Client: The target is small ribosomal subunit protein uS11: MAKTPTRARKRVKKQVADGMAHIHASFNNTIVTITDRQGNALSWATAGGSGFRGSRKSTPFAAQIAAERAAEAAKEYGLKNVEVFVNGPGPGRESSIRALNAAGFRVTNITDVTPIPHNGCRPPKKRRV

The starting binder is this nanobody: EVQLVESGGGVVQPGGSLRLSCAASGFTVEISFMYWYRQAAGIERELIASIFLGDVTYYADSVKGRFTISRDNSENTMYLQMNSLRAEDTGLYYCVKGTFRDVGGVYIPGDGHWGQGTLVTVSS

A model of the two together, with the target as the first chain:
Amino acid sequence: MAKTPTRARKRVKKQVADGMAHIHASFNNTIVTITDRQGNALSWATAGGSGFRGSRKSTPFAAQIAAERAAEAAKEYGLKNVEVFVNGPGPGRESSIRALNAAGFRVTNITDVTPIPHNGCRPPKKRRV
Amino acid sequence: EVQLVESGGGVVQPGGSLRLSCAASGFTVEISFMYWYRQAAGIERELIASIFLGDVTYYADSVKGRFTISRDNSENTMYLQMNSLRAEDTGLYYCVKGTFRDVGGVYIPGDGHWGQGTLVTVSS
């Protein structure tokens, strides 16, 4: 049986000055994920997981709180500069970005990566007779 | 129980292609943070590709443009398509599921669940 390494080392907190924020803004919830430049997650939070229930979790304010919480946890790594990637049309898009900036991150770039629907998922084109 | 089984490794010539598979059980790949790592002999494990919620993908510079991560949610399987393979791509390739601790509604990364790896050898 191959020996599996035992997790018995002290952890050195890595310092990450530059990272990414991934905002998934659906109509029902907002998820904010903060990563280093290589895509390793540092922290994440959701509007639903931040104490909001029912329709309150689908508000800009709930998204703001989620972004603030993820940002504060990510600051433990020394994060300063954040490139933002936004997916989805939900109400938390801008409030999440503003919260990241207000948390003291320098937002260096914002990219909308919302998938463009392809065949099968689009409404049928209107017919012209 | 979380299980991750990699397959598709083998010996291939430089410039060749391989497709690695990671069959997952005990969790749903579609809603998970999933990664491919590789490890060459005597070197630390290297994160090479990631797929997150909403199909957000990331690639290490060393493989960008050559490798593609994807998933088939109906088969609960993640893939790594590796093209234009080079000798320096030789190594043991691991499928990894991210793990997280819930600290008051904020999720902090843990060590992850690791497969056993599938060996890729690029040589003539």

Where do they meet?

Consultant: Mainly on the target's strands, around His22, Thr33 and Trp44, and its loop from Arg37 to Ala41, with helix residue Arg69 alongside. All three nanobody CDR loops and some framework residues take part. Numbering runs sequentially along each chain, without an antibody scheme. Every structure and shift in binding here is computed, not measured.

Client: The first step mutates binder phenylalanine 100 to tyrosine, in CDR3. The original ring rests on target Ala41 and Trp44.

Consultant: That is predicted to be deleterious, so Phe100 stays. No reliable binding pose emerges. Perhaps the added hydroxyl is poorly accommodated against this nonpolar patch.

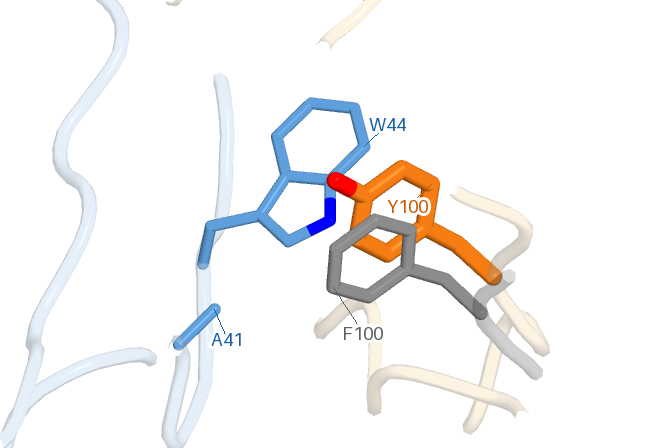
Phenylalanine 100 to tyrosine by target Ala41 and Trp44, with the old side chain gray, the new one orange and target residues blue. Dashes in these pictures mark polar contacts in a single prediction; the description keeps to bonds found in a majority of the models.

Client: What about tyrosine 107 to methionine? This CDR3 residue lies against target Trp44, and their backbones share a hydrogen bond.

Consultant: The prediction is neutral, and the starting design remains the current lead. Methionine preserves both interactions, suggesting that a flexible, unbranched chain can stand in for the ring.

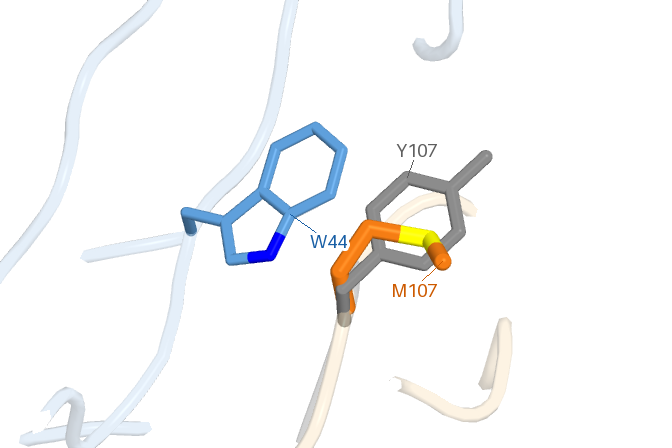
Tyrosine 107 to methionine, beside target Trp44.

Client: In CDR1, Phe33 touches target Thr33 and Trp44. How does phenylalanine 33 to isoleucine fare?

Consultant: It is predicted to be strongly beneficial and gives a new current lead. Ile33 keeps the Trp44 contact but leaves Thr33. Binder Tyr35 now meets target Asn40, while binder Tyr35 and Ser50 hydrogen-bond to the backbones of target Ala41 and Gly39, respectively. Binder Tyr58 loses its hydrogen bond to target Arg37 and its contact with Gly39. The smaller side chain may let the nanobody settle better against the target loop.

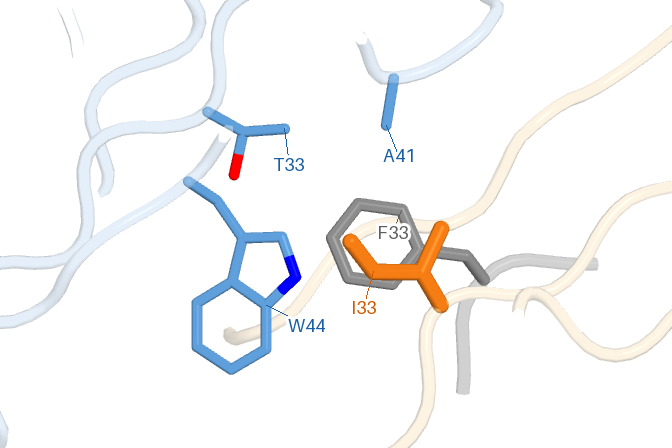
Phenylalanine 33 to isoleucine, with target Thr33, Ala41 and Trp44.

Client: And threonine 99 to isoleucine? This CDR3 threonine has no consistent contact with the target.

Consultant: A strongly deleterious effect is predicted, so Thr99 is kept. The complex cannot be modelled reliably, and the contacts don't explain why. Threonine might support the loop's shape.

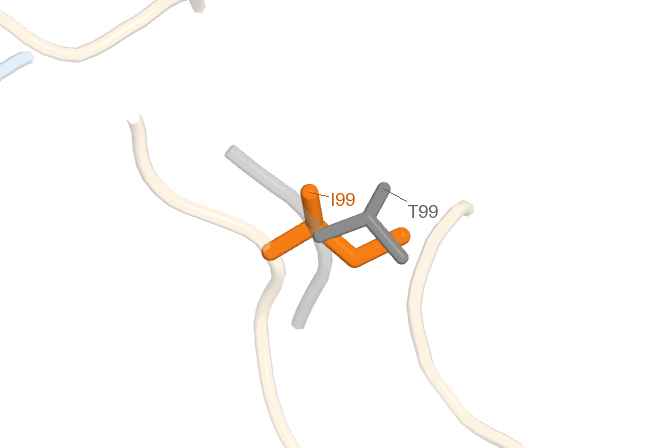
Threonine 99 to isoleucine, with no target residue near enough to draw.

Client: Also in CDR3, Asp111 just grazes target Lys10. What does aspartate 111 to serine do?

Consultant: It too is predicted to be strongly deleterious and is dropped. The binder's placement becomes uncertain. Losing the negative charge near a basic stretch of the target could matter, though so faint a contact is thin evidence.

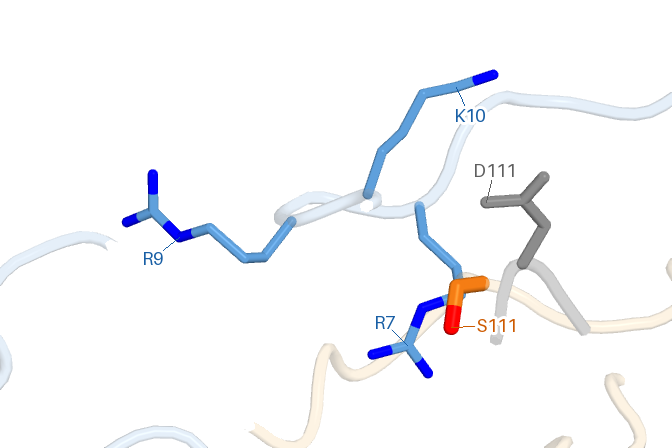
Aspartate 111 to serine, overlaid on the earlier design's pose, with target Arg7, Arg9 and Lys10.

Client: Next is valine 56 to isoleucine, in CDR2. In the current lead, the valine sits against target His24 and Asn87.

Consultant: This step is predicted to be beneficial and is carried forward. Ile56 holds both contacts and also reaches target His22, though not in every model. Its extra carbon probably fills space over the strands.

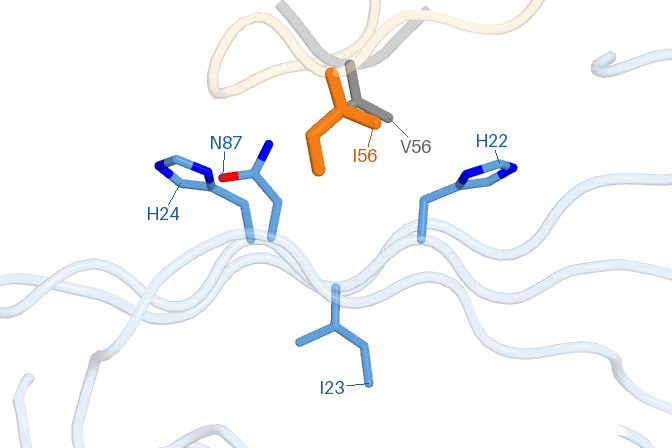
Valine 56 to isoleucine, near target His22, His24 and Asn87.

Client: What of proline 109 to phenylalanine, where CDR3 touches target Leu42?

Consultant: The mutation is predicted to be beneficial, and Phe109 joins the current lead. It still touches Leu42 and adds a hydrogen bond between their backbones, while binder Ile33 gains contact with target Ala41. Proline has no backbone NH to donate, so the gain may owe as much to removing proline as to adding an aromatic ring.

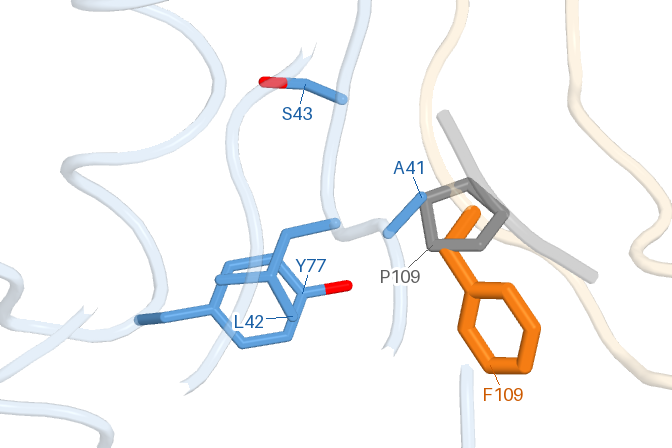
Proline 109 to phenylalanine, with target Ala41, Leu42, Ser43 and Tyr77.

Client: Nearby, binder Val106 leans on target Arg69. What happens with valine 106 to phenylalanine?

Consultant: The predicted effect is strongly deleterious, so valine remains. The ring touches target Arg69, Glu72 and Ala73, but the backbone of binder Gly104 loses its hydrogen bond to Arg69. Bulk against the helix may displace the loop, costing more than the added contacts return.

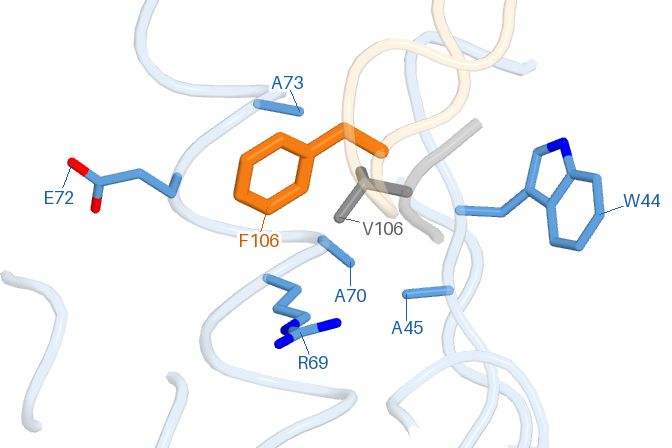
Valine 106 to phenylalanine, with target residues including Arg69, Glu72 and Ala73.

Client: Back in CDR1, Ile33 now contacts target Ala41 and Trp44. How about isoleucine 33 to arginine?

Consultant: It is predicted to be strongly deleterious and is set aside. No dependable pose results, plausibly because a long, charged side chain is costly to bury against these nonpolar neighbours.

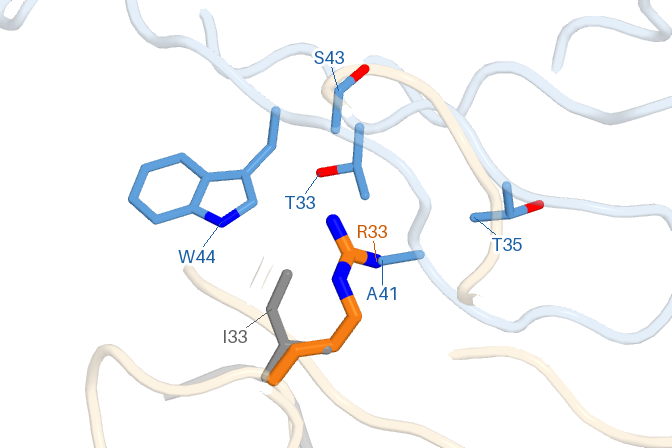
Isoleucine 33 to arginine, overlaid on the earlier design's pose, near target Thr33, Ala41 and Trp44.

Client: Binder Phe100 shares those two target contacts. And phenylalanine 100 to methionine?

Consultant: Strongly deleterious, by prediction, so the current lead stands. Met100 retains target Trp44 but loses Ala41, and a new hydrogen bond from the backbone of binder Phe109 to target Tyr77 does not compensate. Taken with the tyrosine result, this suggests a need for a flat, wholly nonpolar ring.

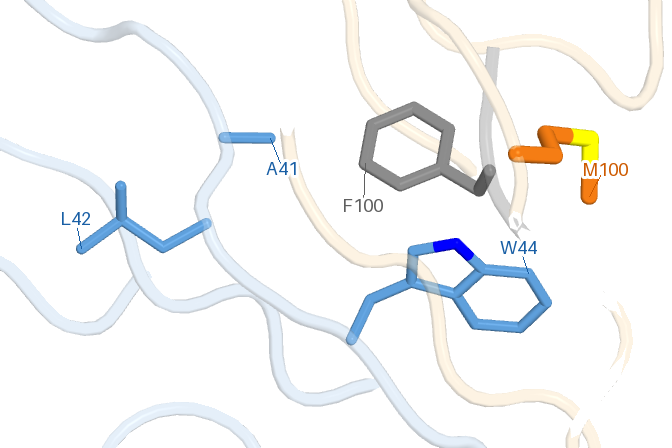
Phenylalanine 100 to methionine, beside target Ala41, Leu42 and Trp44.

Client: In CDR2, Phe52 spans target His22, Thr33 and Thr35. What follows from phenylalanine 52 to leucine?

Consultant: That mutation is predicted to be deleterious and is not kept. Leu52 reaches only His22. Binder Tyr58 loses target His22 and Phe85, although binder Ile56 picks up His22 and binder Phe109 meets target Tyr77. Leucine seems too small to cover the strands as the ring does.

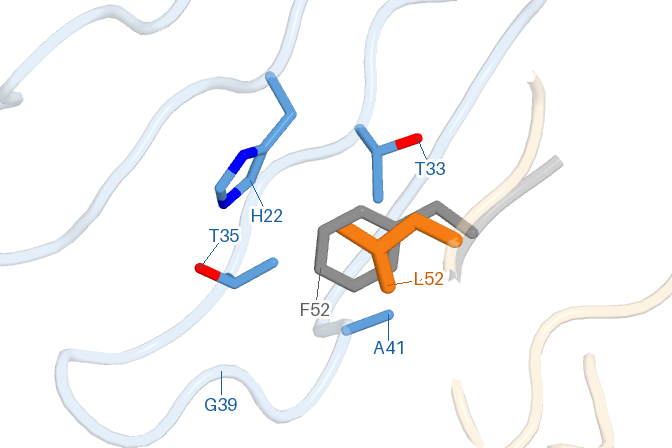
Phenylalanine 52 to leucine, near target His22, Thr33 and Thr35.

Client: And phenylalanine 52 to threonine, starting from the same three contacts?

Consultant: Here the prediction is strongly deleterious, and Phe52 stays. The binder has no convincing placement. Smaller and more polar than leucine, threonine probably gives up still more of that coverage.

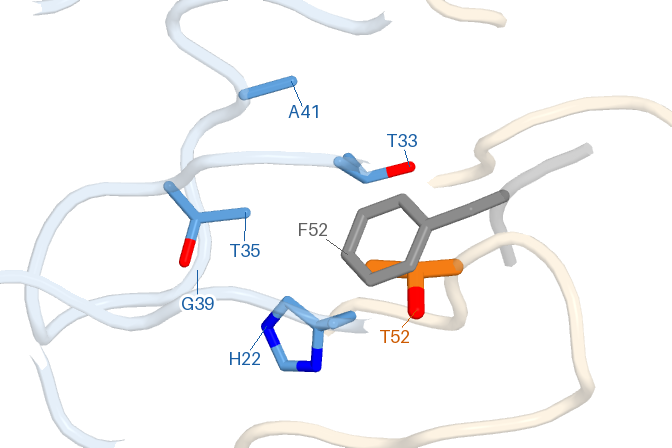
Phenylalanine 52 to threonine, near target His22, Thr33 and Thr35.

Client: What about tyrosine 107 to leucine, where the binder has its packing and backbone hydrogen bond with target Trp44?

Consultant: Leucine is predicted to be strongly deleterious, leaving Tyr107 in place. The modelled complex is unreliable. Since methionine is tolerated, the trouble may be leucine's branched shape, which could disturb the backbone pairing.

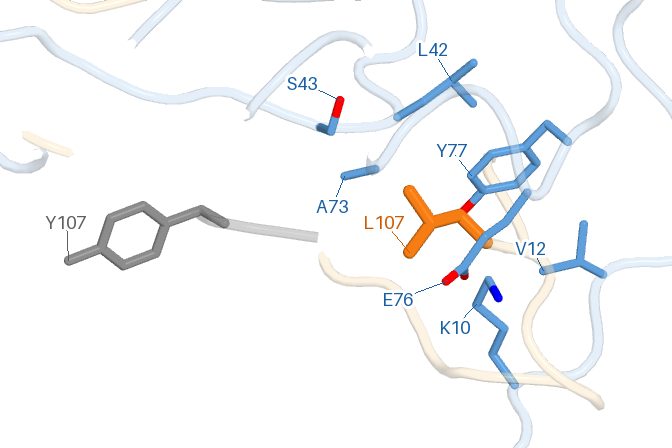
Tyrosine 107 to leucine, overlaid on the earlier design's pose, with target residues including Leu42, Ser43 and Tyr77.

Client: How does isoleucine 33 to tryptophan do, at the CDR1 contact with target Ala41 and Trp44?

Consultant: It is predicted to be strongly deleterious, so Ile33 is retained. No trustworthy pose is found. Tryptophan likely crowds the site, consistent with isoleucine being favored over phenylalanine.

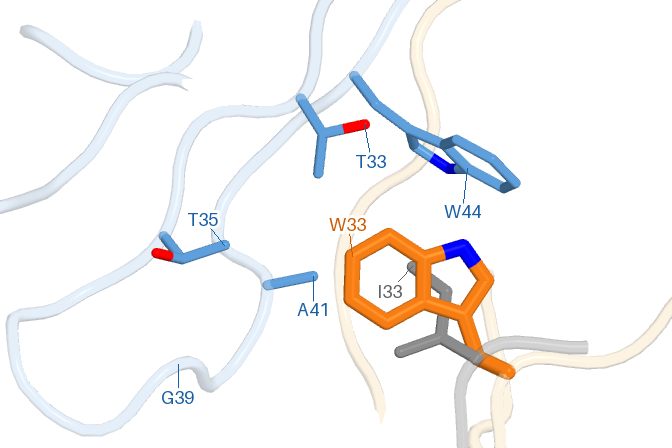
Isoleucine 33 to tryptophan, near target Thr33, Ala41 and Trp44.

Client: And glycine 112 to aspartate? This CDR3 glycine makes no lasting target contact.

Consultant: A neutral effect is predicted, and the current lead is unchanged. Asp112 forms no lasting contact either, so its charge presumably stays clear of the interface.

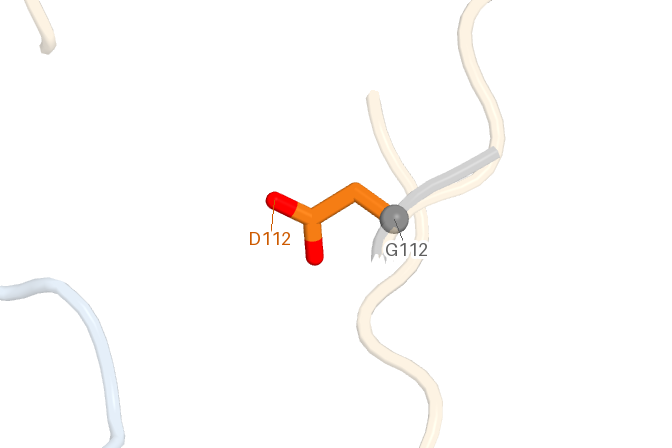
Glycine 112 to aspartate, with no target residue near enough to draw.

Client: Which design comes out best overall?

Consultant: The one combining phenylalanine 33 to isoleucine, valine 56 to isoleucine and proline 109 to phenylalanine. Together they are predicted to be strongly beneficial relative to the start, and the interface is modelled with confidence.

Its sequence is: EVQLVESGGGVVQPGGSLRLSCAASGFTVEISIMYWYRQAAGIERELIASIFLGDITYYADSVKGRFTISRDNSENTMYLQMNSLRAEDTGLYYCVKGTFRDVGGVYIFGDGHWGQGTLVTVSS

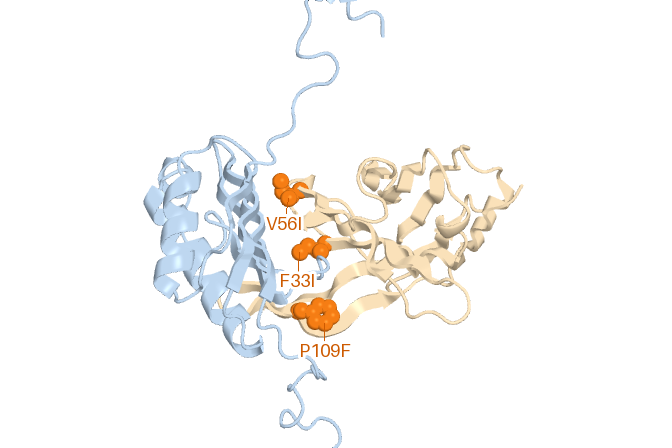
The final complex, with the target pale blue, the binder pale orange and the side chains that differ from the start as orange spheres.

Client: So what does this target want from a binder?

Consultant: The predictions favor closely fitted nonpolar side chains. Against target Ala41 and Trp44, that means a compact isoleucine at binder position 33 and phenylalanine at 100. Over the strands around target His22 and His24, it means phenylalanine at 52 and isoleucine at 56.

They also favor backbone pairing with target Trp44 and Leu42, through tyrosine or methionine at binder position 107 and a residue with a backbone NH, here phenylalanine, at 109. Binder Tyr35, Tyr37 and Ser50 supply hydrogen bonds to the target loop.

On the binder, they argue against bulk or positive charge at 33, smaller residues at 52, tyrosine or methionine at 100, a large ring at 106 and leucine at 107. They also favor keeping Thr99 and Asp111, however little these touch the target.